Researcher: The target is a BSD domain-containing protein from Cryptosporidium: MQDNVFPWFHIVQWSSEELPTNTVLKWNYKSIKEKVQSLTLNKQVFLTNCPVSRIQGFSLDEDDPDCIIPFAEWAAALLSQMDELNNIRYELVPSRMSESIFWQSYFNAIRNIIIKDVSFFFFFLNRSH

The starting design is a 63-residue minibinder: MEELRRELQEARDEKIGLLAEAFRAQERGDDRGSDRAHREILKVFFRIDALKAEIRRRKAAAQ

How does it sit?

Modeller: All structures and binding outcomes here are predicted, not measured. On binder helix 1, I16, L19, A20 and F23 gather around target F9. On helix 2, D35 and H38 meet target K26, while F45, F46 and D49 rest against target T21. Binder R12 and K52 both form salt bridges with target E17. Each variant is compared with the template, the best design so far.

Researcher: Binder L19 nestles against target F9, V12, Q13 and W27. Does L19M strengthen binding?

Modeller: No, predicted binding gets weaker, and no reliable pose emerges. Flexible, unbranched methionine probably fits this largely hydrophobic patch less snugly.

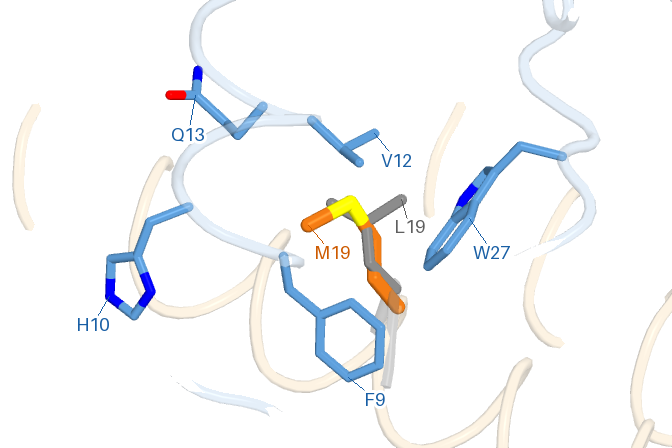
L19M beside target F9, V12, Q13 and W27, with the old side chain gray, the new one orange and target residues blue. Throughout, dashed lines are the polar contacts of just the one model drawn; only those that persist from model to model count as bonds in the text.

Researcher: Binder K15 touches target Q13 and hydrogen-bonds to target S16. What is the expected effect of K15Q?

Modeller: It is expected to enhance binding greatly, and joins the template. Glutamine still touches Q13 but drops the S16 bond. Binder I41 and F45 now reach target L25, and binder I48 meets target E17. Removing the long, charged lysine may let helix 2 settle more closely.

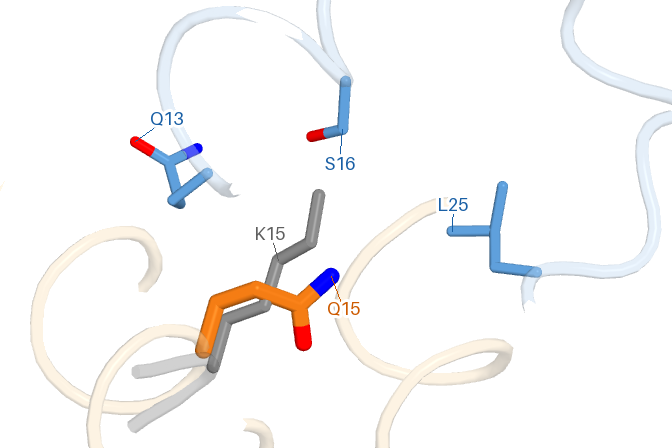
K15Q with target Q13, S16 and L25.

Researcher: Binder R12 lies against target Q13 and pairs with E17, while binder Q26 now only grazes target W27, N28 and Y29. Suppose R12S+Q26A were introduced. What would happen?

Modeller: Binding would probably weaken sharply, and the binder's placement becomes uncertain. Losing the salt bridge is a plausible cause, but the two edits cannot be separated.

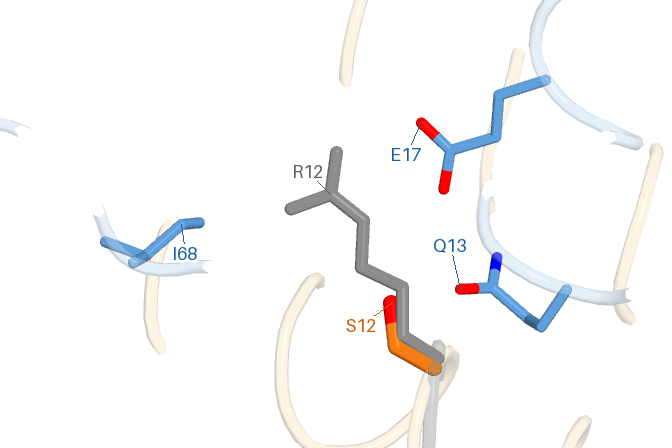
R12S laid onto the template's pose, near target Q13, E17 and I68.

Researcher: Binder R39 has no steady partner, and binder L42 just brushes target T23. Is the binder worse after R39E+L42I?

Modeller: No, it is predicted to bind about the same, so the template stays. Neither new side chain engages the target consistently, which may be why even a charge reversal is tolerated.

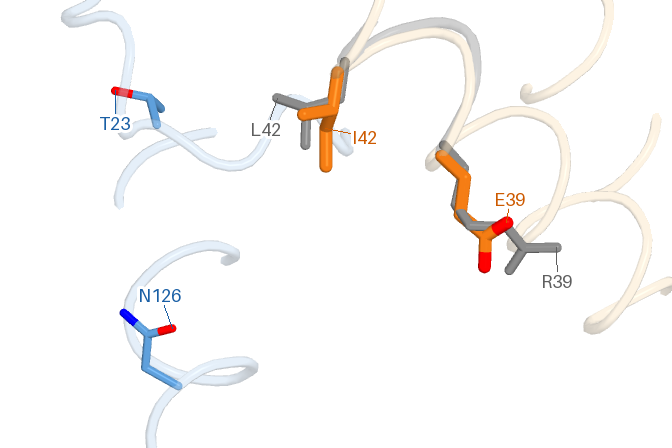
R39E+L42I with target T23 and N126.

Researcher: In this template, binder D35 makes no lasting target contact. Does D35Q lose or gain affinity?

Modeller: It loses predicted affinity. Glutamine finds no regular partner either, so the contacts do not explain the loss.

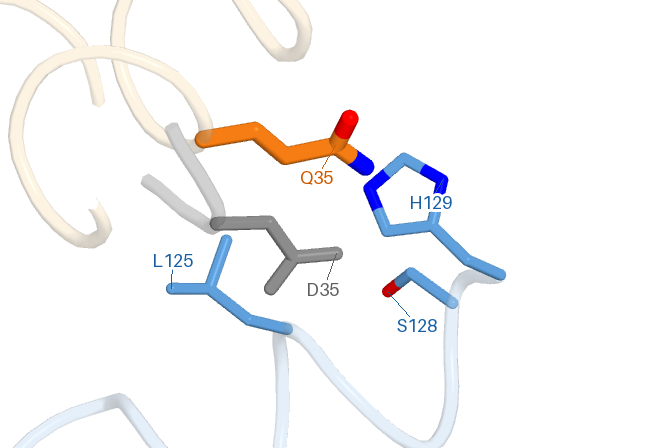
D35Q with target L125, S128 and H129.

Researcher: Binder I48 leans on target E17, while binder R39 remains free. Would one anticipate R39N+I48H to bind less well?

Modeller: Yes, much weaker binding is anticipated, without a dependable pose. Position 39 tolerates glutamate, so suspicion falls on histidine, whose polar ring may sit poorly along E17's side chain. No variant isolates that edit, though.

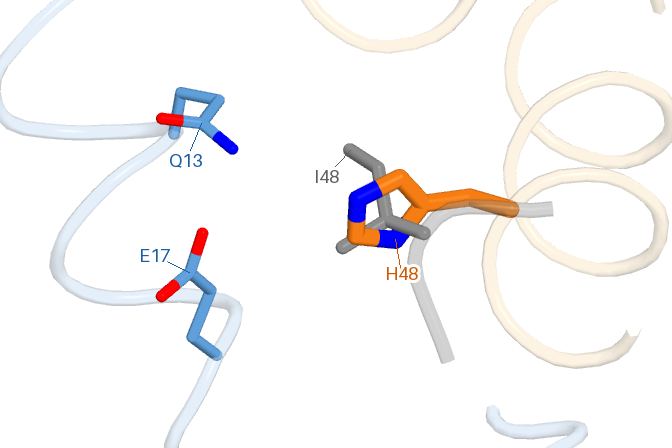
I48H beside target Q13 and E17.

Researcher: Binder F23 sits against target F9 and Y29. Does F23D strengthen binding?

Modeller: No, modelled binding gets far weaker, and the binder cannot be placed reliably. A short, charged aspartate is presumably a poor partner for two aromatic rings.

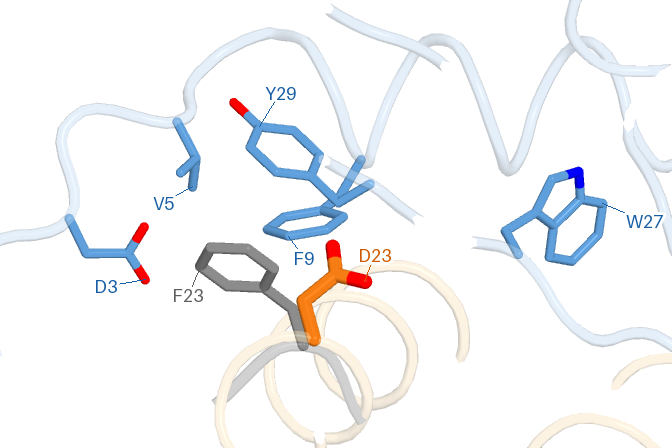
F23D overlaid on the template's pose, with target F9, W27 and Y29.

Researcher: Back at binder D35, which lacks a stable contact, what is the expected effect of D35A?

Modeller: It is expected to diminish binding. Alanine has no steady partner, the pose shifts, and binder I41 and F45 lose target L25. Since glutamine also does worse, aspartate's charge may help indirectly, perhaps by attracting target K26.

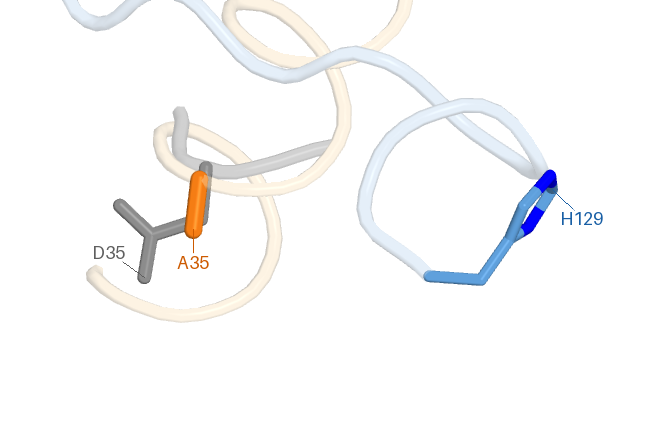
D35A with target H129.

Researcher: Binder L19 occupies the patch around target F9 and W27, and binder F45 covers the target's loop residues L19, P20, T21 and L25. What would happen with L19V+F45L?

Modeller: Binding would probably weaken greatly, with no convincing pose. Both side chains shrink and could leave gaps, but this pair alone cannot show which matters.

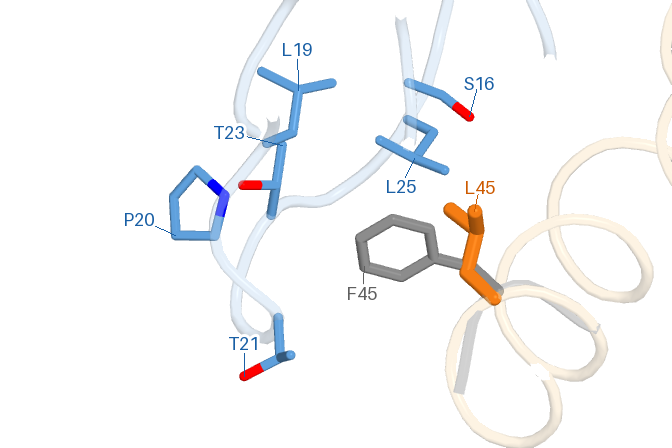
F45L laid onto the template's pose, near target L19, P20, T21 and L25.

Researcher: Take binder L19 alone, against target F9, V12, Q13 and W27. Is the binder worse after L19V?

Modeller: Yes, it is predicted to bind far worse, again without a settled pose. This edit suffices for a large loss, leaving the effect of F45L unknown. Valine is shorter than leucine and methionine longer, so the site seems to need leucine's shape as well as its hydrophobicity.

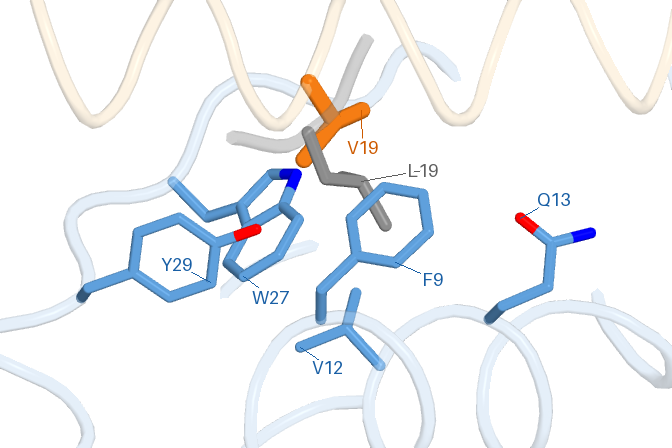
L19V among target F9, V12, Q13, W27 and Y29.

Researcher: Binder R12 engages target Q13 and E17, and binder F23 meets target F9 and Y29. Does R12N+F23E lose or gain affinity?

Modeller: It loses a great deal of computed affinity, and the pose is unresolved. A salt bridge and an aromatic contact are removed together, and either loss could be responsible.

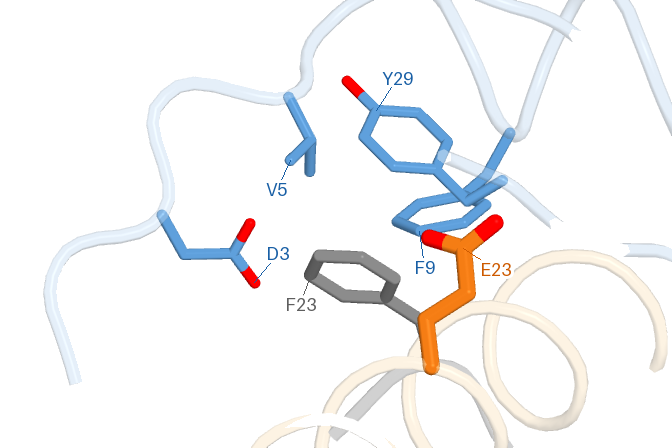
F23E superimposed on the template's pose, with target D3, V5, F9 and Y29.

Researcher: F23V keeps a hydrophobic residue where the binder touches target F9 and Y29. Would one anticipate weaker binding?

Modeller: Yes, far weaker binding is anticipated, and no clear pose forms. Valine is uncharged, so added charge cannot be the whole problem at this position. The missing ring is the likelier cause.

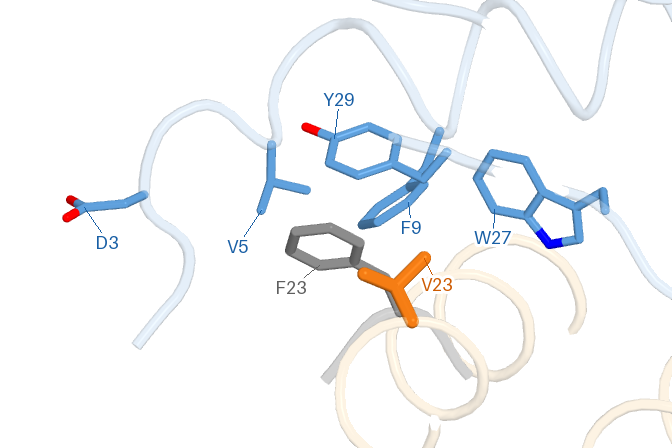
F23V near target V5, F9, W27 and Y29.

Researcher: Does F23I, offering those same two target rings a larger side chain than valine, strengthen binding?

Modeller: No, predicted binding falls steeply, with no trustworthy placement. Aspartate, valine and isoleucine all lack phenylalanine's reach and flat face, which F9 and Y29 appear to favor.

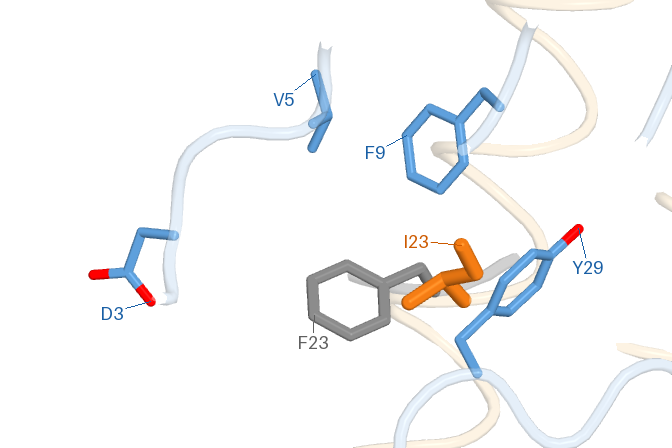
F23I with target D3, V5, F9 and Y29.

Researcher: Binder H38 rests on target K26. What is the expected effect of H38A?

Modeller: It is expected to diminish binding severely. Alanine only skims target V24, L25 and K26, and binder F45 loses its contact with target L19. Histidine's bulk probably helps seat helix 2 against this loop.

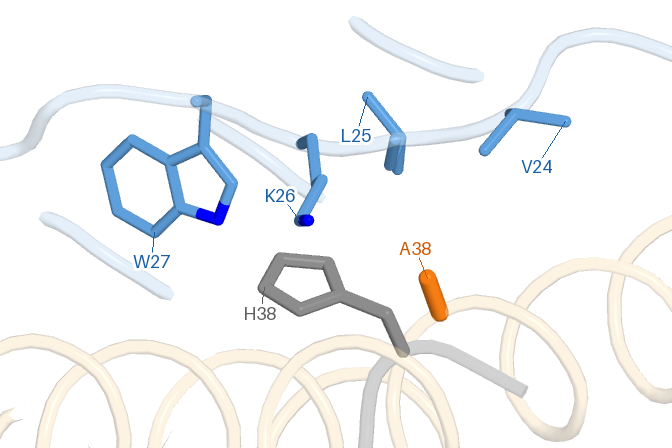
H38A beside target V24, L25, K26 and W27.

Researcher: Binder F45 lies across target L19, P20, T21 and L25. Suppose F45H were introduced. What would happen to binding?

Modeller: It would likely improve, and the edit enters the template. Histidine keeps contact with target T21 and L25 and hydrogen-bonds to the backbone of target L19. Binder Q15 also gains a hydrogen bond to target Q13. Loops often leave backbone groups unpaired, so a ring that both packs and hydrogen-bonds plausibly suits this spot.

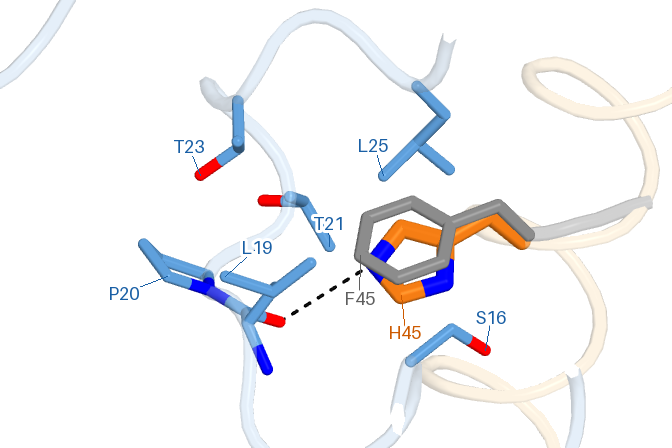
F45H with target L19, P20, T21 and L25.

Researcher: Binder S34 has no consistent contact, and binder F46 touches target T21. Is the binder worse after S34Y+F46K?

Modeller: No, it is predicted to bind better, and both edits are kept. Y34 lies against target K26, while K46 hardly reaches T21. Binder H38 now contacts target V24 and hydrogen-bonds to its backbone. Binder D35 loses the salt bridge to K26 that it has in the F45H template. Tyrosine's ring along the lysine's hydrocarbon stem may supply the gain, but neither edit appears alone.

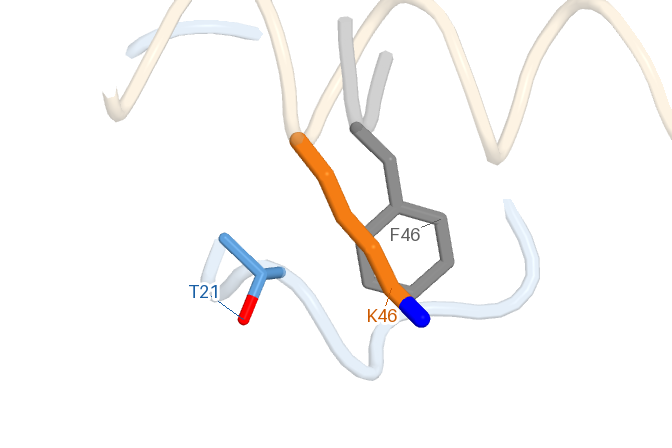
F46K beside target T21.

Researcher: Which design ranks highest overall?

Modeller: The one carrying K15Q+S34Y+F45H+F46K. It is predicted to bind far better than the start, with a confidently modelled interface. Its sequence is: MEELRRELQEARDEQIGLLAEAFRAQERGDDRGYDRAHREILKVHKRIDALKAEIRRRKAAAQ

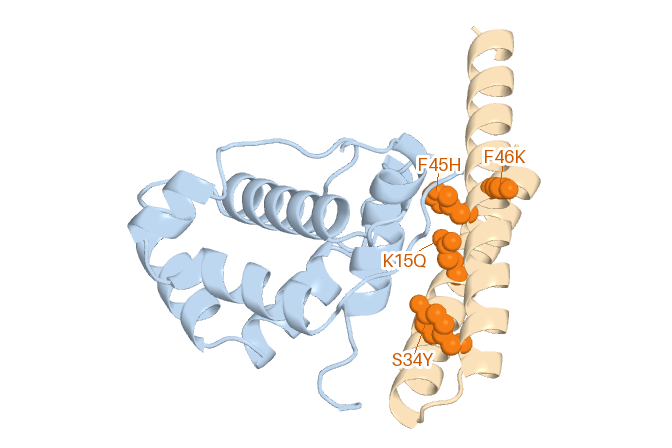
The whole final complex, with the target pale blue, the binder pale orange and side chains that differ from the start as orange spheres.

Researcher: What does this target want from a binder?

Modeller: On helix 1, the predictions favor a closely fitted hydrophobic cluster around target F9: leucine at binder position 19 and phenylalanine at 23, supported by I16 and A20. They prefer glutamine to lysine at 15, beside target Q13. Binder R12, I48 and K52 surround target E17, although their separate contributions are untested.

On helix 2, they favor histidines at 38 and 45, which pack against the target loop and bond to its backbone, with binder I41 and L42 covering target L25. Tyrosine at 34 and lysine at 46 are favored as a pair.

They argue against methionine or valine at binder position 19, acidic or smaller aliphatic residues at 23, and alanine at 38. They also disfavor glutamine or alanine at 35, even when the aspartate there has no steady contact.